# Editing a nanobody against a bacterial DUF493 domain-containing protein

Target, a bacterial DUF493 domain-containing protein: MEETENKLHLEYPCAWIYKIIGTDEDEMRMAIDEIIQDRNCLVTFSRSSRNNSYRCLNVEVIVESESHRQTLYELLKAHRAIKIIL

Starting nanobody, numbered sequentially along its chain: DVQLVESGGGLVHPGGSLRLSCAASGRTDGIVLMGWFRQAPGKDREFVAAILWKSGRPYYADSVQGRFTISRDNDKNSVYLQMNSLKPEDTAVYYCAAFLRRISGGRYVFIDYWGRGTQVTVSS

Backbone model:
């Protein structure tokens, strides 16, 4: 088991916000439903690009552990509807 | 408690193939997803692939997309990773992970279990 010193230390459970960017809000919302699978997840529109080519959504989730937080990040990152995750 | 046992690792030449297996046993009710992570010496553990248990939809890291295929066998409580076109940068210890939602103390909790890992070495 690798021992690491992380700069970020969170006390779980805690609220976490994923900022995701894509081109199709409906597909992005479907991705969130599939991956997060939490009806208490709050999704809010953040902004669109200057020419409305992109949508930015905030996805607020109660994460239970570092592994939970990191896994959700990776699944969102890998979904075809999500072009960028911040 | 869930136990995960990986198998199928080994030494292979570049361009070769390996198939990893992971069998879950114990209290496996409530699995949300299973997947594979890997860790090369001196590097952070990184995501490789995952499969959502309910839908069966797979997800892959960019670095393995098109070369690796994750699948599951419901009868055997198992998940598999078919690794094709292996490259030296795929060398790592591969860990199986299972993520479950359970009720504990009157609330849902998200619990993760990890296997011991299996070594994959891609070398000339």
């Amino acid at each position: 088991m690798e021992e690491t010193e992380n700069k970020l230390h969170l006390e779980y459970p805690c609220a976490w916000i994923y900022k995701i960017i894509g081109t199709d809000e409906d597909e992005m919302r479907m991705a969130i439903d599939e991956i997060i699978q939490d009806r208490n997840c709050l999704v809010t529109f953040s902004r669109s690009s200057r020419n409305n080519s992109y949508r930015c959504l905030n996805v607020e989730v109660i994460v239970e552990s570092e592994s939970h937080r990191q896994t959700l990040y990776e699944l969102l990152k890998a979904h075809r509807a999500i072009k960028i995750i911040l | 408690d869930v136990q995960l046992v990986e198998s199928g690792g080994g030494l292979v030449h570049p361009g070769g193939s390996l198939r990893l297996s992971c069998a879950a046993s114990g209290r496996t009710d409530g699995i949300v997803l299973m997947g594979w992570f890997r860790q090369a010496p001196g590097k952070d553990r990184e995501f490789v692939a995952a499969i959502l248990w309910k839908s069966g939809r797979p997800y892959y890291a960019d670095s393995v997309q098109g070369r690796f295929t994750i699948s599951r066998d419901n009868d055997k409580n198992s998940v598999y990773l078919q690794m094709n076109s292996l490259k030296p940068e795929d060398t790592a210890v591969y860990y199986c992970a299972a993520f479950l939602r359970r009720i504990s103390g009157g609330r849902y909790v998200f619990i993760d279990y990890w296997g011991r890992g299996t070594q994959v070495t891609v070398s000339s």

The structures and effects described here are all model-based predictions, and none has been tested experimentally.

## Leucine in place of Phe110

The first variant put leucine in place of the binder's Phe110, a CDR3 residue that lay against the target's Glu64 and His68. The edit seemed to diminish predicted affinity greatly, so the starting design remained the reference. No reliable binding pose emerged. Leucine is hydrophobic but may have lacked the flat surface needed against His68.

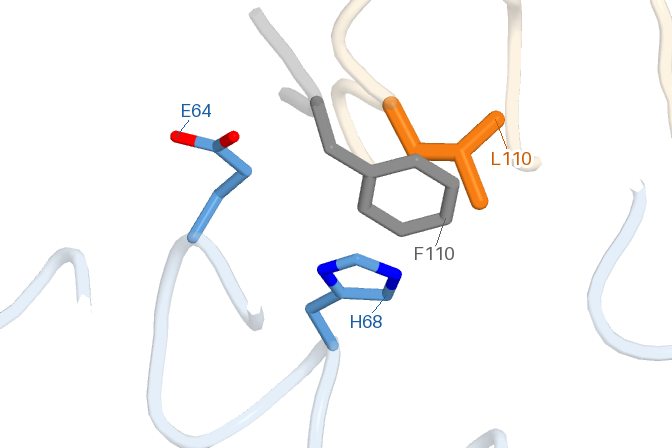
Leucine in place of Phe110 near target Glu64 and His68, with the old side chain gray, the new one orange and target residues blue. Only one of the repeated predictions is pictured each time, with dashes for its possible hydrogen bonds; the text goes by what most predictions agree on, which may be fewer bonds.

## Tyrosine in place of Phe110

Tyrosine in place of Phe110 added a hydroxyl to that same ring. If tested, this variant would be expected to fall far behind the reference. Its pose was also uncertain, suggesting that aromaticity alone was insufficient and that the site tolerated the extra polar group poorly.

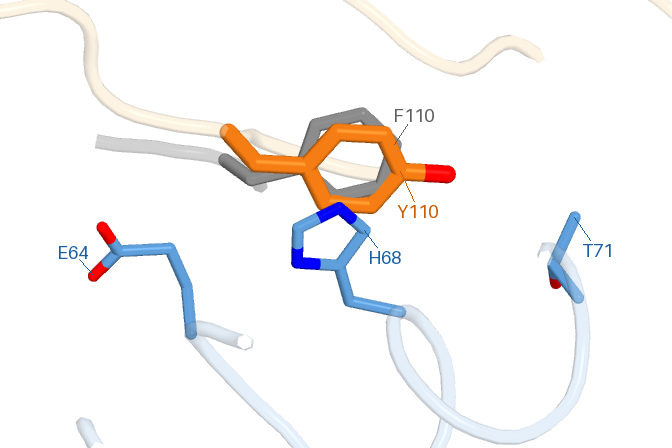
Tyrosine in place of Phe110, with target Glu64, His68 and Thr71.

## Threonine in place of Tyr59

The binder's Tyr59, in CDR2, hydrogen-bonded to the target's Glu34 and nestled against Ile35, Leu75, Ala78 and His79. With threonine there, predicted binding was weaker than the reference's. The model could not place the variant confidently. Threonine kept a hydroxyl but was probably too short to reach Glu34 or cover the largely hydrophobic patch.

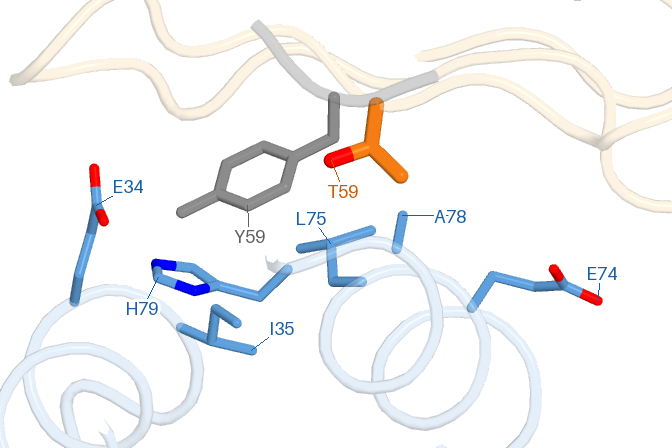
Threonine in place of Tyr59, with target Glu34, Ile35, Glu74, Leu75, Ala78 and His79.

## Tryptophan in place of Tyr59

Tryptophan in place of Tyr59 offered the same target patch a larger ring system. The edit appeared to leave computed affinity much lower. No dependable pose was found; the indole may have been too bulky, and it lacked tyrosine's hydroxyl for Glu34.

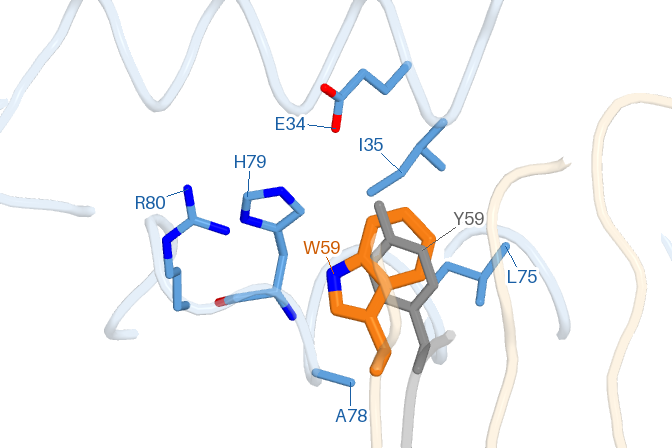
Tryptophan in place of Tyr59, with target Glu34, Ile35, Leu75, Ala78, His79 and Arg80.

## Glutamine in place of Tyr59

Glutamine in place of Tyr59 exchanged the ring and its bond to target Glu34 for a flexible amide. Predicted affinity went sharply down, and the pose was again unresolved. Taken together, the three replacements suggested that this site needed tyrosine's particular combination of ring size and hydrogen bonding.

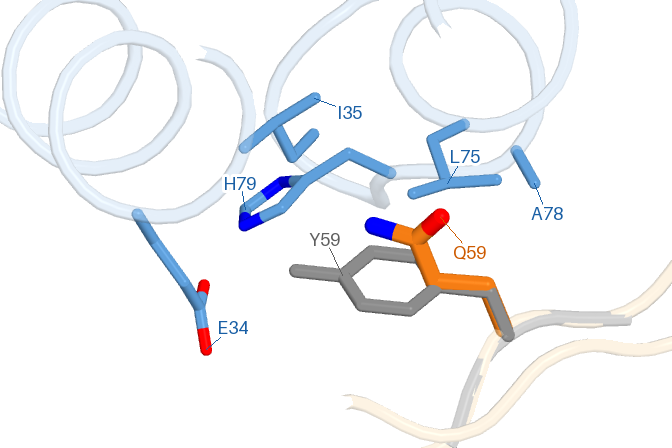
Glutamine in place of Tyr59, laid onto the earlier design's pose, with target Glu34, Ile35, Leu75, Ala78 and His79.

## Alanine in place of Val32

The binder's Val32, in CDR1, only grazed the target's Gln37. Alanine in its place seemed to enhance predicted affinity greatly, and this variant became the reference.

Alanine also just brushed Gln37, but contacts appeared elsewhere: binder Phe99 met target His68, binder Asp112 hydrogen-bonded to target Ser65, and binder Trp114 rested on target Ser67. Removing valine's branches may have let neighboring CDR3 settle against the target.

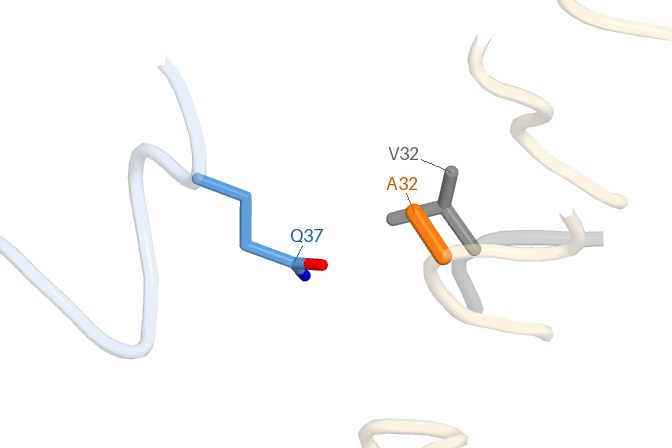
Alanine in place of Val32, with target Gln37.

## Threonine in place of Asp112

In the new reference, Asp112 of CDR3 hydrogen-bonded to the target's Ser65. A variant with threonine there would be expected to trail far behind in a binding test. Threonine made only glancing contact with Ser65 and His68, and the salt bridge from binder Arg107 to target Glu64 disappeared. A carboxylate was probably the better partner for the serine and may have steadied the loop.

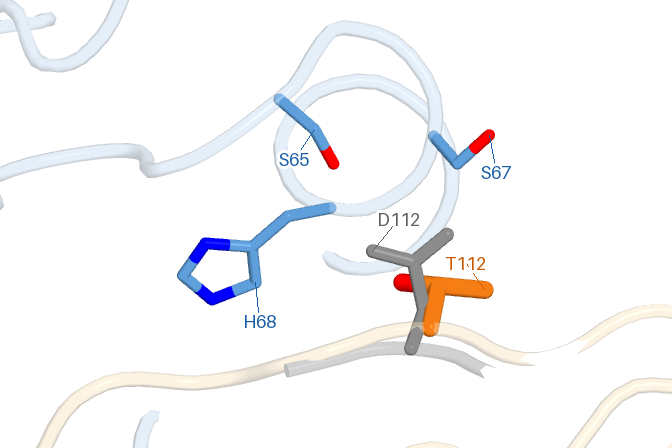
Threonine in place of Asp112, with target Ser65, Ser67 and His68.

## Glycine in place of Ser55

The binder's Ser55, in CDR2, hydrogen-bonded to the target's Glu34. With glycine in its place, modelled binding was poorer than the reference's. Glycine kept no consistent contact with the target. Losing the hydroxyl was the likeliest cause, though added loop flexibility could have contributed.

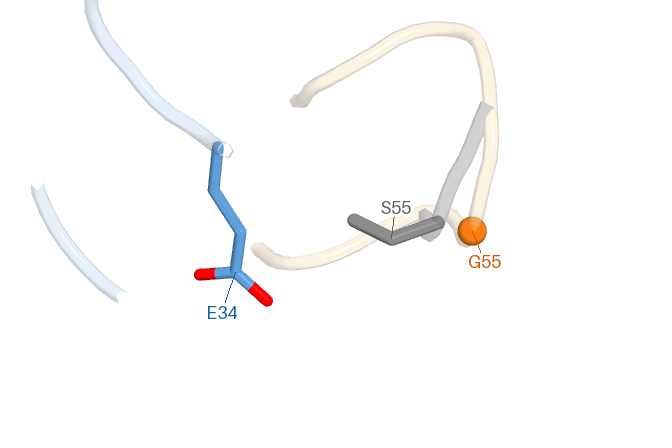
Glycine in place of Ser55, with target Glu34.

## Lysine in place of Phe110

By this stage, the binder's Phe110 lay against the target's Gln37 and His68. Lysine in its place appeared to leave predicted affinity lower.

Lysine found no lasting partner. Binder Arg102 gained salt bridges to target Asp38 and Glu64 and contact with Ile62, while binder Arg107 and Val109 lost their hold on Glu64. These new charge pairs apparently could not make up for the ring and the other lost contacts.

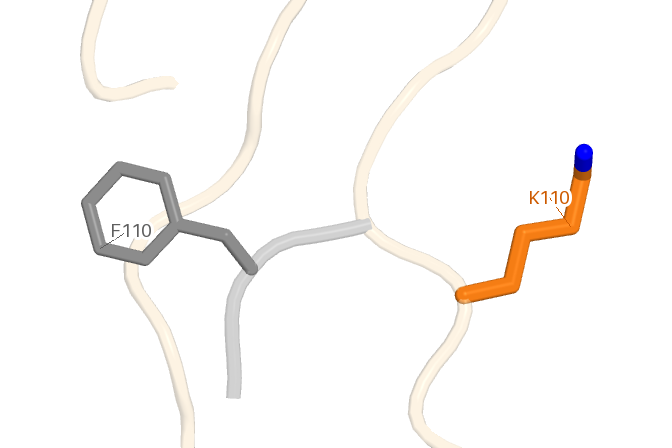
Lysine in place of Phe110, with the old binder laid onto the new pose and no target residue close enough to draw.

## Threonine in place of Ala32

Threonine in place of Ala32 restored a branched side chain where the binder skimmed target Gln37. Computed affinity dropped steeply, so alanine stayed.

Contact with Gln37 remained marginal, but binder Phe99 lost target His68, binder Asp112 lost target Ser65, and binder Arg57 came near the like-charged target Arg80. Threonine resembles valine in shape, so this reversal supported the idea that position 32 needed to be small.

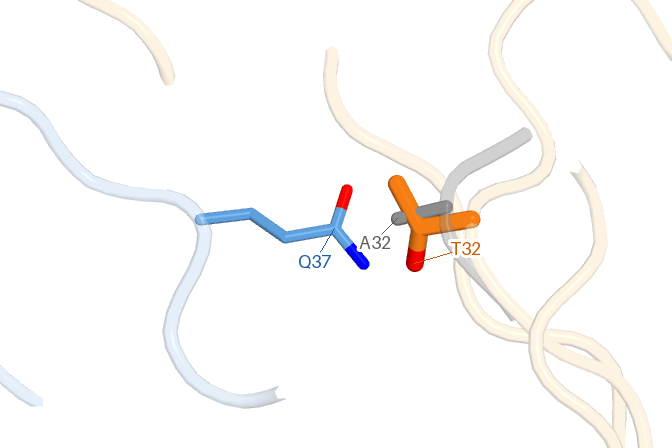
Threonine in place of Ala32, with target Gln37.

## Asparagine in place of Arg101

Arg101 of CDR3 had hydrogen-bonded to the backbone of target Gln37 in the starting design but scarcely touched that residue in the reference. Asparagine in its place seemed to diminish predicted affinity severely. It made similarly faint contact, so the contacts did not explain the loss. Arginine's positive charge may have suited this acidic target surface.

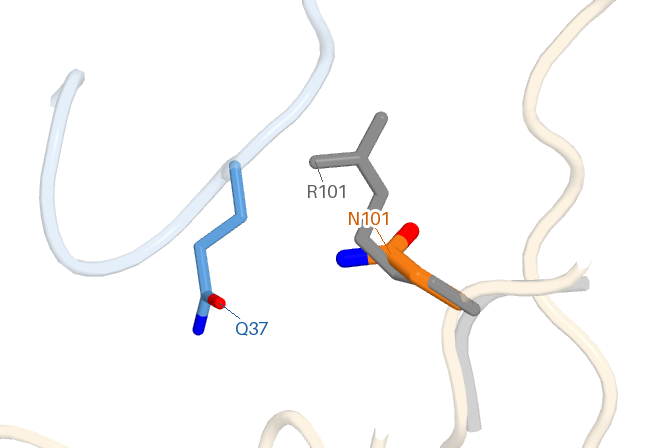
Asparagine in place of Arg101, with target Gln37.

## Tryptophan in place of Tyr59, alongside Ala32

Tryptophan in place of Tyr59 was tried again, now with Ala32 present; the tyrosine still touched target Glu34, Ile35, Leu75, Ala78 and His79. If tested, the variant would be expected to finish far behind the reference. Once more no convincing pose emerged, suggesting that the edit at position 32 had not relaxed the need for tyrosine.

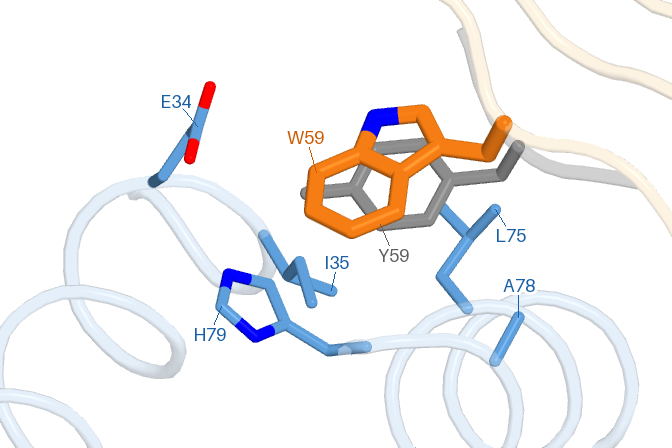
Tryptophan in place of Tyr59, with target Glu34, Ile35, Leu75, Ala78 and His79.

## Threonine in place of Phe99

Phe99 of CDR3 covered Ser67, His68 and Thr71 on a target helix. With threonine in its place, predicted binding was far weaker than the reference's. The model settled on no clear pose, probably because a small polar side chain could not span those three residues as the ring had.

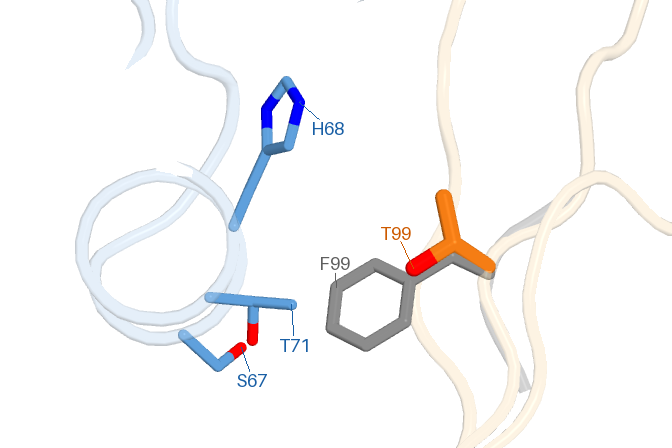
Threonine in place of Phe99, laid onto the earlier design's pose, with target Ser67, His68 and Thr71.

## Isoleucine in place of Leu52

The binder's Leu52, in CDR2, leaned against the target's Glu34. Isoleucine in its place appeared to leave predicted affinity higher, and this variant, carrying Ala32 and Ile52, became the reference. Isoleucine touched the same residue, so the contacts offered no explanation. Branching nearer the backbone may have improved the fit or stiffened the start of the loop.

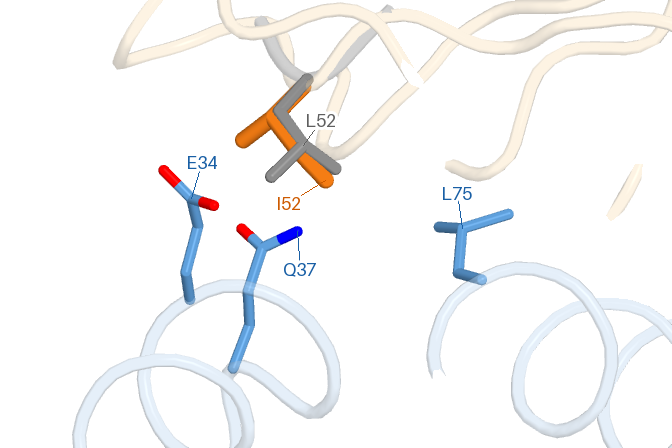
Isoleucine in place of Leu52, with target Glu34, Gln37 and Leu75.

## Arginine in place of Phe110

Arginine in place of Phe110 put a long, charged side chain where the ring met target Gln37 and His68. Modelled affinity went far down. Yet arginine hydrogen-bonded to the target backbone at Ile36 and Gln37 and lay against Glu64 and His68. Those bonds may not have repaid the cost of burying a charge; all four replacements pointed to a preference for a nonpolar ring.

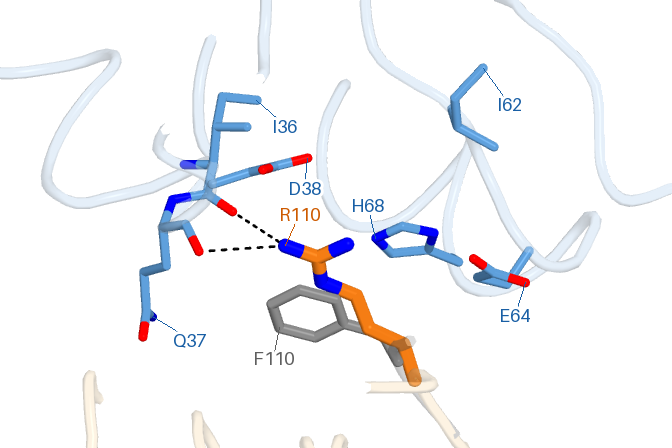
Arginine in place of Phe110, with target Ile36, Gln37, Asp38, Ile62, Glu64 and His68.

## Glutamate in place of Asp112

Glutamate in place of Asp112 lengthened the side chain that hydrogen-bonded to target Ser65. The edit seemed to enhance predicted affinity and was kept.

The Ser65 bond survived. Binder Leu33 gained contact with target Thr71, and binder Tyr108 and Phe110 with target Asp38, while binder Val109 left target Glu64 and binder Trp114 left target Ser67. Unlike threonine, glutamate retained the carboxylate, and its extra reach may have let CDR3 sit more comfortably.

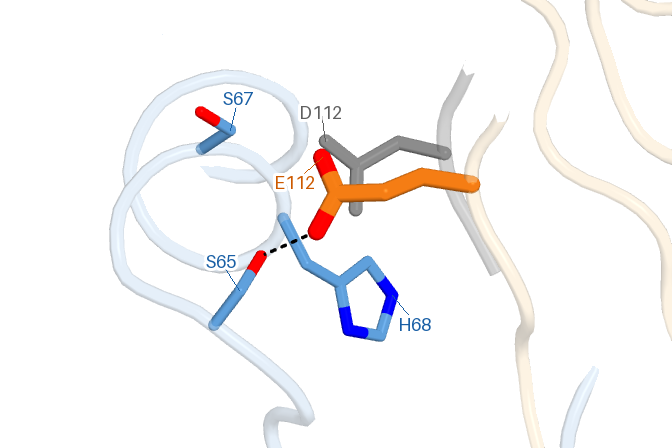
Glutamate in place of Asp112, with target Ser65, Ser67 and His68.

## The resulting design

The best design carried Ala32, Ile52 and Glu112. It had a confidently modelled interface and was predicted to bind far better than the starting nanobody.

Final sequence: DVQLVESGGGLVHPGGSLRLSCAASGRTDGIALMGWFRQAPGKDREFVAAIIWKSGRPYYADSVQGRFTISRDNDKNSVYLQMNSLKPEDTAVYYCAAFLRRISGGRYVFIEYWGRGTQVTVSS

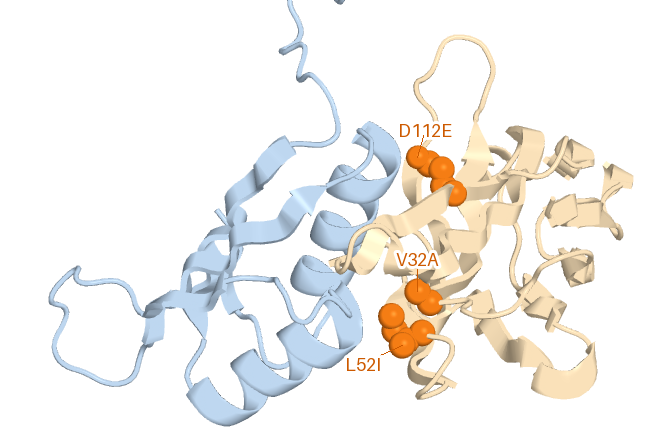
The final complex, with the target pale blue, the binder pale orange and side chains differing from the start as orange spheres.

## What this target wants from a binder

The predictions favored three aromatic anchors on the binder: Tyr59 on the target patch of Ile35, Leu75, Ala78 and His79; Phe99 across target Ser67, His68 and Thr71; and Phe110 against target Gln37, Asp38 and His68. Every replacement tried at these positions lowered predicted affinity, even with another aromatic residue.

Around them, the models favored hydroxyls at binder positions 55 and 59 for target Glu34, a carboxylate at 112 for target Ser65, preferably glutamate, and arginine over asparagine at 101. Salt bridges from binder Arg57 to target Glu34 and from binder Arg107 to target Glu64 also featured, although neither arginine was edited.

The predicted gains came from modest changes of shape, including a small alanine at binder position 32 and isoleucine at 52. The predictions argued against branched side chains at 32, removing the polar groups that met Glu34 and Ser65, and trading a well-seated ring for a charge.